Shaping a nanobody against a lumazine-binding protein

A tyrosine projects from a helix of the lumazine-binding protein of Pseudomonadota, with a phenylalanine and several acidic residues nearby and a partly hydrophobic strand alongside. This surface is the target for a nanobody, the binder, whose CDR loops are varied here one mutation at a time. Each candidate is compared with its parent, the best design up to that point. All structures and effects on binding come from computation, and none has been measured.

The target sequence is: MTSINEFELLYDIVQDYFDGLHYGDVEKLRSIFHADAFLKAPGSRRSLEQWLSAVASRPVPSQQGRSYDFKLLSIEVIKDQAMVKLECPLFEHRYIDFLGLLKEDGCWKIVTKMYTDLKAE

The starting binder is: EVQLVESGGGVVQPGGSLRLSCAASGFTIDNYFMYWYRQAAGIERELIASIAPLDIALYVDSVKGRFTISRDNSENTMYLQMNSLRAEDTGLYYCAARNIIGPGAPRPLYWGQGTLVTVSS

Here is the predicted structure of the unmutated complex.
Amino acid sequence: MTSINEFELLYDIVQDYFDGLHYGDVEKLRSIFHADAFLKAPGSRRSLEQWLSAVASRPVPSQQGRSYDFKLLSIEVIKDQAMVKLECPLFEHRYIDFLGLLKEDGCWKIVTKMYTDLKAE
Amino acid sequence: EVQLVESGGGVVQPGGSLRLSCAASGFTIDNYFMYWYRQAAGIERELIASIAPLDIALYVDSVKGRFTISRDNSENTMYLQMNSLRAEDTGLYYCAARNIIGPGAPRPLYWGQGTLVTVSS
């Protein structure tokens, strides 16, 4: 049975993800992803470290006075698998992120991110 | 200032029903975990139900099937519908809230003052 604690763990990861993006917190982001995770969009494949490098080198939303406008759109949990869909406005972008998570050795980690920018042409 | 105010407690016979309300102010409840706890005399406060963002409701086994947690984001209010009440359900009922999606840390658990439910013949 999925317990209240199990859902709280997954929602805490979502919160850490949003905080990681908003505050540019690379170590927080690294902590919630599996090291072998890839970030994918049409025509783009980046390793976790490639993506974290980009996060580290770009302007930080909180330091630029941006609103904290992230949203959880859906969450599904079956046993040791979870899928979440998020809306992540970042500067002039409005990303939809699809995160796949696995629970391994008692820990949930993001193993894949697929995304699209609703404002891209 | 965050404030939670419970209402709807009272005296009811076994098998009866009550509906509790938890009105929130100082925050919007849609991105919070909201909880109902109860405390019988001489016993530690126990979690009985939770509602997460996207209205995912979770219950402990002792109330599952009898109690229904819900919320109305437009009224900024959470509810607990209690049916088939038993003498063992007697106690102080507290609502609680924890910010789960939004800026800031730490994320403390906020508490209401409680509303008394007495189930007796």

Residues are numbered sequentially along each chain, without an antibody numbering scheme.

The first candidate changes binder Leu54 to Met in CDR2. The leucine rests against Leu72, Leu73 and Ser74 of the target strand. The Met54 variant is predicted to engage the target far less strongly than the parent. No reliable arrangement of the complex emerges, so contacts cannot explain the loss, although a flexible, unbranched chain may fit the strand poorly.

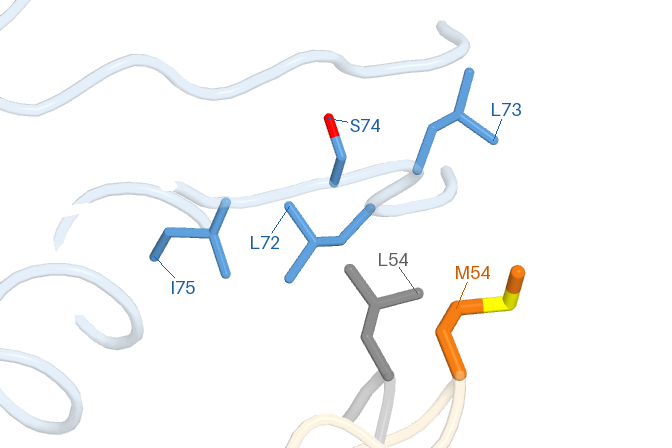
Binder Leu54 to Met, with the old side chain in gray, the new one in orange, and target Leu72, Leu73, Ser74 and Ile75 in blue. Each close-up shows one of several predicted models, with close polar atoms joined by dashes; the description keeps to bonds found in a majority of the models.

In CDR3, binder Ile100 to Val shortens a side chain that lies against target Tyr11 and Asp12. The mutation improves predicted binding and is carried forward. Valine only grazes target Tyr11 and Gln15, so added contact does not account for the gain. The smaller residue may let the loop settle more comfortably beside the helix.

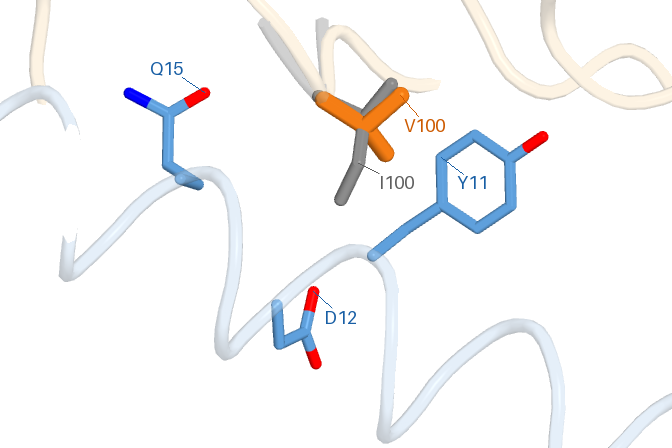
Binder Ile100 to Val, with target Tyr11, Asp12 and Gln15.

Binder Ile56 to Gln puts an amide in CDR2 where isoleucine touches target Phe7. Modelled recognition of the target is better, and this candidate becomes the parent. Glutamine keeps the Phe7 contact and adds a hydrogen bond to target Tyr11, whose backbone partner in the binder shifts from Pro53 to Leu54. Glutamine probably suits this spot because its methylene groups can lie on one ring while its tip meets the hydroxyl of the other.

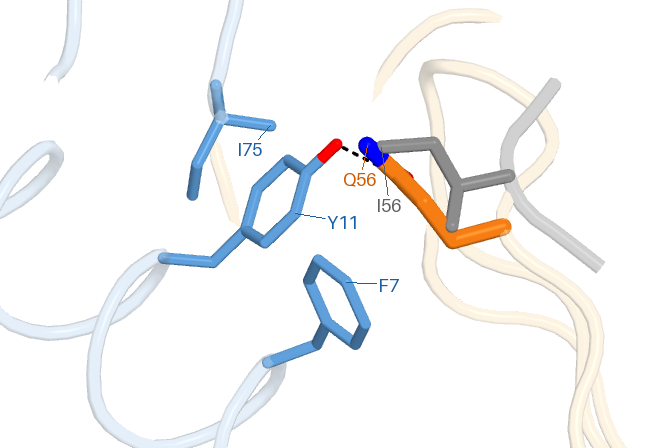
Binder Ile56 to Gln, with target Phe7, Tyr11 and Ile75.

Binder Arg98 to Tyr replaces a CDR3 residue that forms salt bridges with target Glu8 and Asp12. The variant is expected to bind much less strongly than the parent. Tyrosine makes only a glancing contact with Asp12. The two acids lie one helical turn apart, and a neutral ring is presumably a poor substitute for a positive group that reaches both.

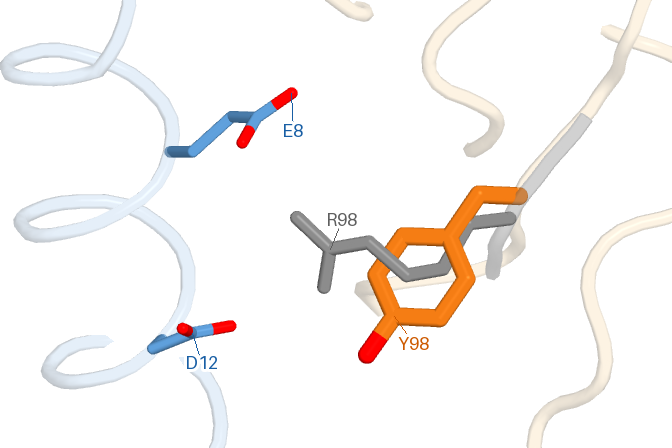
Binder Arg98 to Tyr, with target Glu8 and Asp12.

Binder Pro53 to Gly removes a CDR2 ring that sits against target Tyr11. The mutation greatly weakens computed binding. The binder cannot be placed with confidence, which leaves the cause uncertain. Proline restricts the backbone whereas glycine frees it, so the loop may lose its shape as well as a contact surface.

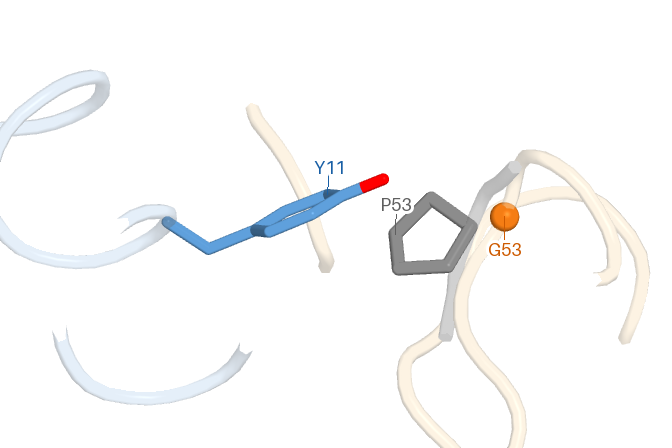
Binder Pro53 to Gly, beside target Tyr11.

Binder Gln56 to Leu alters the residue that now touches target Phe7 and hydrogen bonds to target Tyr11. Predicted recognition is far poorer, and there is no dependable model of the new contacts. Leucine, like the original isoleucine, cannot form a side-chain hydrogen bond. That both trail glutamine suggests that the polar tip matters here.

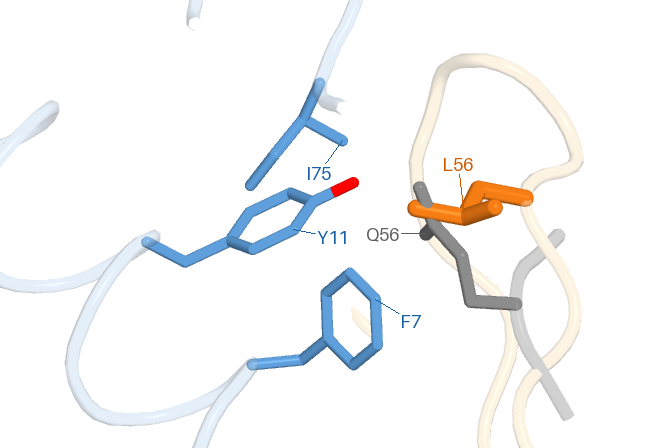
Binder Gln56 to Leu, with target Phe7, Tyr11 and Ile75.

Binder Ser50 to Phe enlarges a CDR2 residue that has no consistent target contact in this parent. The variant is predicted to engage the target about as strongly as the parent, and serine stays. The ring reaches target Ile4 and Phe7, but binder Phe33 loses its own contact with Phe7, and binder Leu54 loses its backbone hydrogen bond to target Tyr11. The gains and losses appear to cancel.

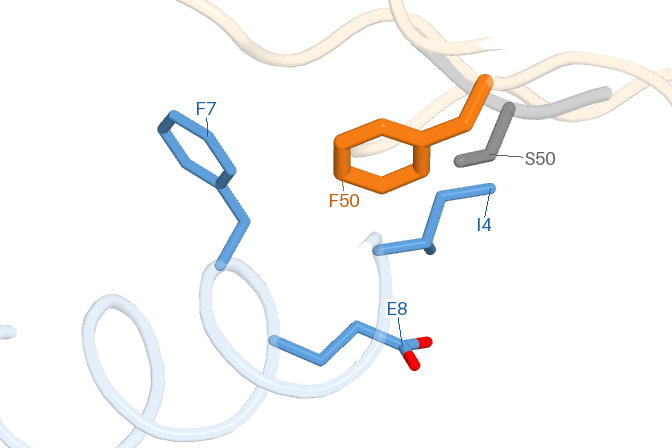
Binder Ser50 to Phe, with target Ile4, Phe7 and Glu8.

Further along CDR2, binder Leu58 to Tyr replaces a side chain that by now only brushes target Phe7. The mutation improves modelled binding and joins Val100 and Gln56 in the parent. Tyrosine hydrogen bonds to both the backbone and the side chain of target Ser3 and lies against target Asn5. Its length and hydroxyl seem well matched to this polar loop near the target's amino terminus.

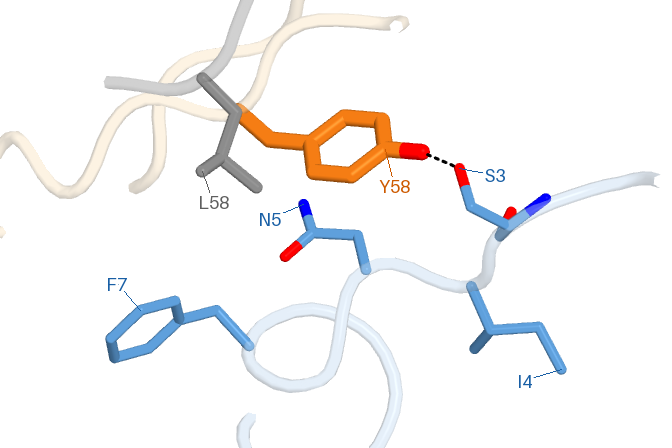
Binder Leu58 to Tyr, with target Ser3, Ile4, Asn5 and Phe7.

Binder Gly102 to Phe adds a ring to CDR3 where the glycine backbone hydrogen bonds to target Gln15. Computed recognition is much poorer. The hydrogen bond survives, and binder Tyr58 even gains contact with target Ser3 and Ile4, so the contacts do not explain the result. The loop may need a backbone conformation that glycine adopts more easily.

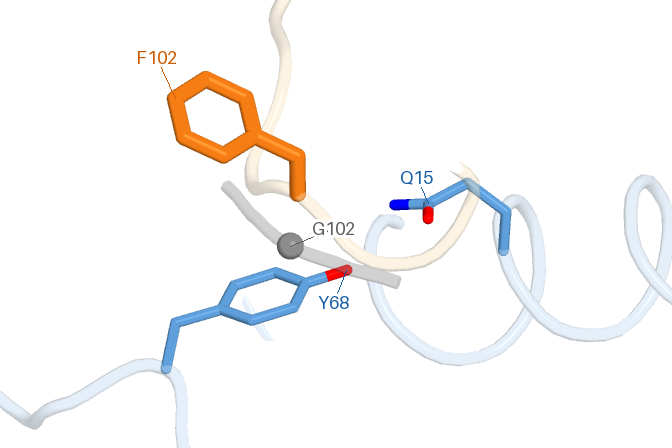
Binder Gly102 to Phe, with target Gln15 and Tyr68.

Binder Ile101 to Leu moves the branch point of a CDR3 side chain that touches target Phe18 and Leu72. The variant is predicted to bind more strongly than the parent and takes its place. Leucine keeps the Leu72 contact and trades target Phe18 for Tyr11, while binder Gln56 also comes to rest against that tyrosine. Since size and hydrophobicity hardly change, a closer fit around the tyrosine is the likely benefit.

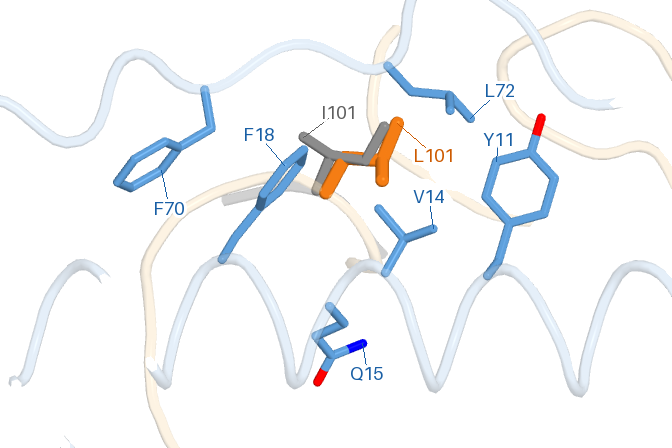
Binder Ile101 to Leu, with target residues including Tyr11, Phe18 and Leu72.

Binder Gly102 to Pro constrains a residue that, in the new parent, lightly touches target Tyr68. The mutation sharply weakens predicted binding. The proline backbone hydrogen bonds to target Gln15, but binder Val100 loses its backbone bond to that residue, and binder Leu101 leaves target Leu72. The rigid ring probably reshapes the loop at its neighbours' expense.

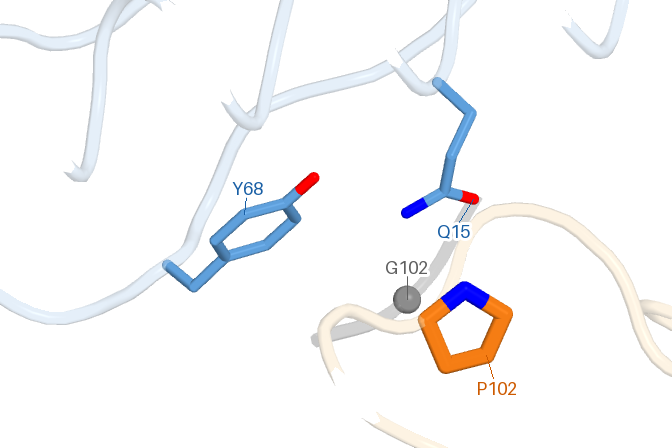
Binder Gly102 to Pro, with target Gln15 and Tyr68.

Binder Leu54 to Tyr puts an aromatic ring where leucine contacts target Leu72 and Ser74 and bonds through its backbone to target Tyr11. Modelled recognition is far poorer. The new residue touches Leu72 and hydrogen bonds to its backbone, but gives up the other two interactions. In CDR3, backbone bonding to target Gln15 passes from binder Val100 to Leu101 and Gly102. As with methionine, a side chain of different shape may seat the binder less well on the strand.

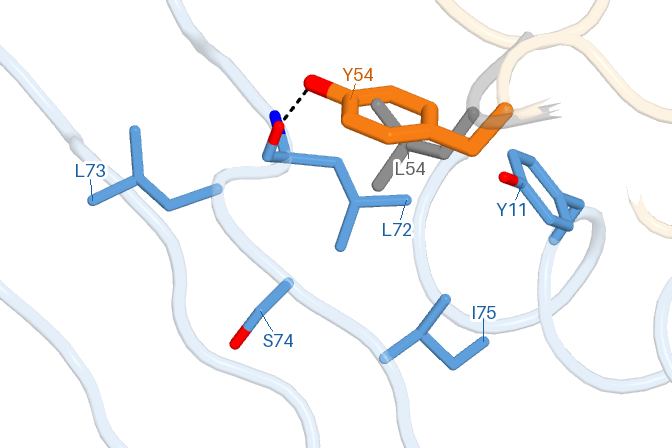
Binder Leu54 to Tyr, with target Tyr11 and the strand from Leu72 to Ile75.

Binder Ser50 to Arg introduces a long, charged side chain where serine now hydrogen bonds to target Asn5. The variant is expected to engage the target less strongly than the parent. Arginine lies against target Ile4 and bonds to its backbone, while binder Phe33 loses target Phe7 and binder Val100 loses its bond to target Gln15. Both large replacements at this position thus disturb Phe33, and arginine may pay an extra cost for bringing charge near hydrophobic residues.

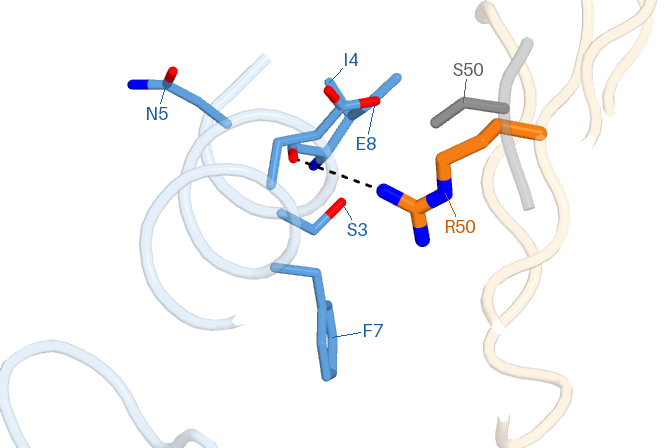
Binder Ser50 to Arg, with target residues including Ile4, Asn5 and Phe7.

Binder Arg98 to Leu substitutes a hydrocarbon for the side chain that lies along target Glu8 and pairs with both Glu8 and Asp12. The mutation weakens computed binding. Leucine makes no lasting contact with the target. Together with the tyrosine candidate, this points to the charge and reach of arginine as the useful properties.

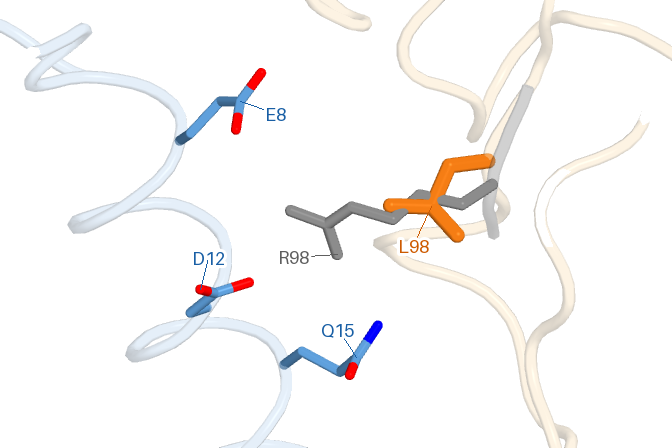
Binder Arg98 to Leu, with target Glu8, Asp12 and Gln15.

Binder Leu54 to Val shortens the residue that links target Tyr11 with Leu72 and Ser74 on the strand. Predicted recognition is much poorer. Valine touches target Phe7 and Ile75 instead, and binder Ala52 and Gln56 lose their hold on Tyr11. New contacts from binder Val100 to Tyr11 and from binder Leu101 to target Gln15 do not compensate. With smaller, larger and more flexible replacements all faring badly, leucine's particular shape seems to position CDR2.

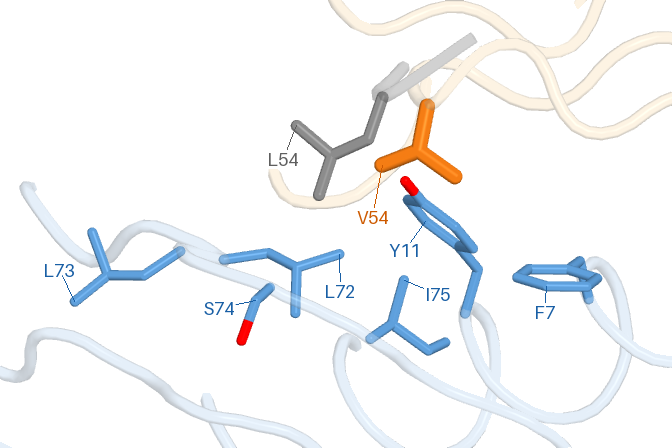
Binder Leu54 to Val, with target Phe7, Tyr11 and the strand from Leu72 to Ile75.

Binder Leu101 to Asn places a polar group of similar size where leucine touches target Tyr11 and Leu72. The variant is modelled as binding less strongly than the parent. Asparagine contacts target Phe18, hydrogen bonds to the backbone of target Phe70, and bonds through its own backbone to target Gln15. Binder Val100 and Gly102 gain interactions too, but the leucine's contacts are gone and binder Gln56 no longer lies against Tyr11. The extra hydrogen bonds probably fail to repay the lost hydrophobic contact and the cost of taking an amide out of water.

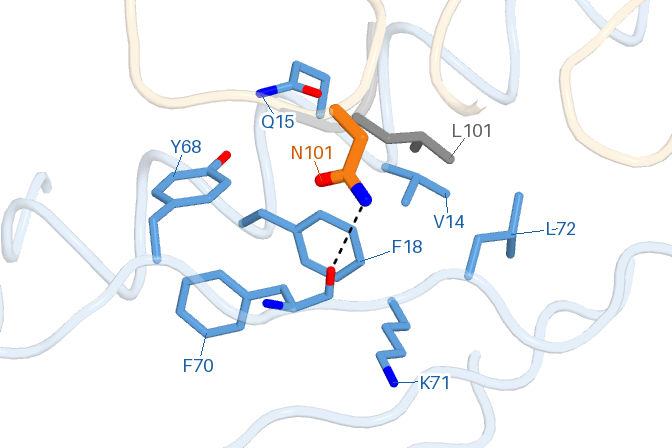
Binder Leu101 to Asn, with target residues including Gln15, Phe18, Phe70 and Leu72.

Binder Gly102 to Leu adds an aliphatic side chain where glycine skims target Tyr68. The mutation weakens predicted binding. The backbones of binder Leu101 and Leu102 take over bonding to target Gln15 from binder Val100. Contacts with target Ile4 and Phe18 appear, but binder Gln56 ceases to rest on target Tyr11. Three different replacements all trail glycine, which suggests that this turn needs its small size or backbone freedom.

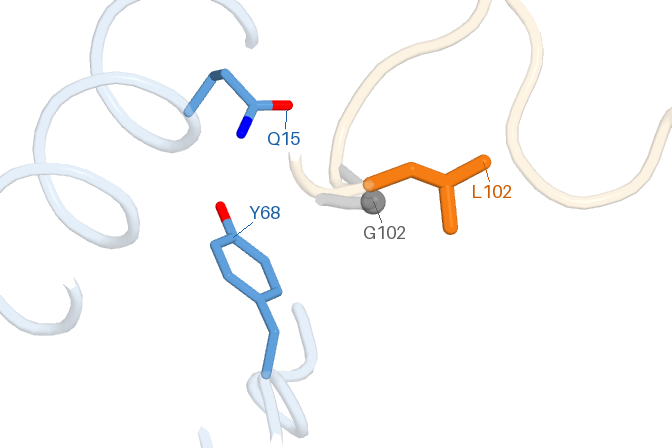
Binder Gly102 to Leu, with target Gln15 and Tyr68.

Binder Ala52 to Leu enlarges a CDR2 side chain whose methyl group meets target Tyr11. Computed recognition is far poorer. Leucine reaches target Ile4 and Phe7 as well as Tyr11, yet binder Phe33, Tyr35 and Ser50 lose interactions with target Phe7, Glu8 and Asn5, respectively. Despite new contacts from binder Tyr58 and Leu101, the added bulk appears to wedge apart surfaces that already fit.

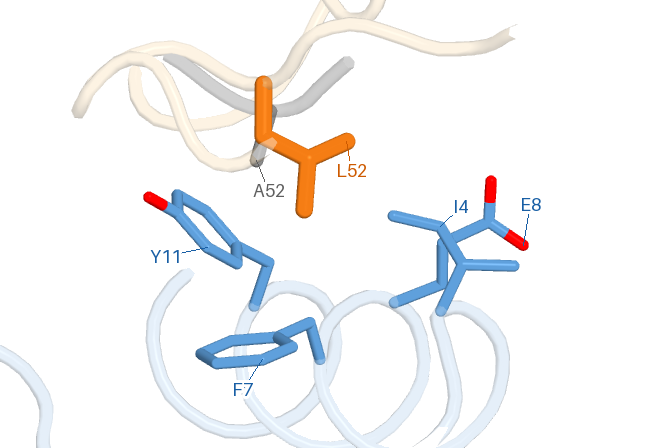
Binder Ala52 to Leu, with target Ile4, Phe7, Glu8 and Tyr11.

The best design combines Ile56 to Gln, Leu58 to Tyr, Ile100 to Val and Ile101 to Leu. It is predicted to bind far better than the starting nanobody, and its interface is modelled with confidence.

Its sequence is: EVQLVESGGGVVQPGGSLRLSCAASGFTIDNYFMYWYRQAAGIERELIASIAPLDQAYYVDSVKGRFTISRDNSENTMYLQMNSLRAEDTGLYYCAARNVLGPGAPRPLYWGQGTLVTVSS

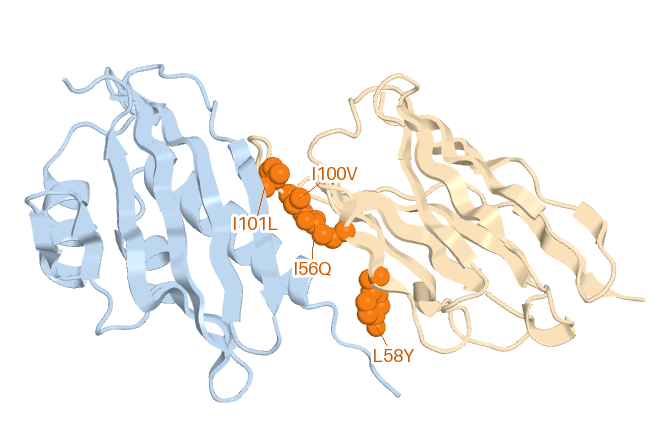
The final complex, with the target in pale blue, the binder in pale orange, and the side chains that differ from the start as orange spheres.

The predictions favor a binder that closely surrounds target Tyr11. On the binder this means a small alanine at 52, a rigid proline at 53, a hydrogen-bonding glutamine at 56, and leucines at 54 and 101 that also reach target Leu72. Valine is preferred to isoleucine at 100, where the backbone bonds to target Gln15, and tyrosine at 58 extends the interface to target Ser3 and Asn5.

They also favor a long, positive side chain at binder position 98, opposite target Glu8 and Asp12. Binder Arg107 pairs with target Asp19, binder Phe33 and Tyr35 cover the helix around target Phe7 and Glu8, and binder Pro103 meets target Tyr68, although no mutation tests these four residues. The changes to avoid are bulk at binder position 52, glycine at 53, a hydrophobic residue at 56, arginine at 50, a neutral residue at 98, a polar one at 101, and replacement of Leu54 or Gly102. In these models, a new contact seldom helps when it displaces those that neighbouring residues already make.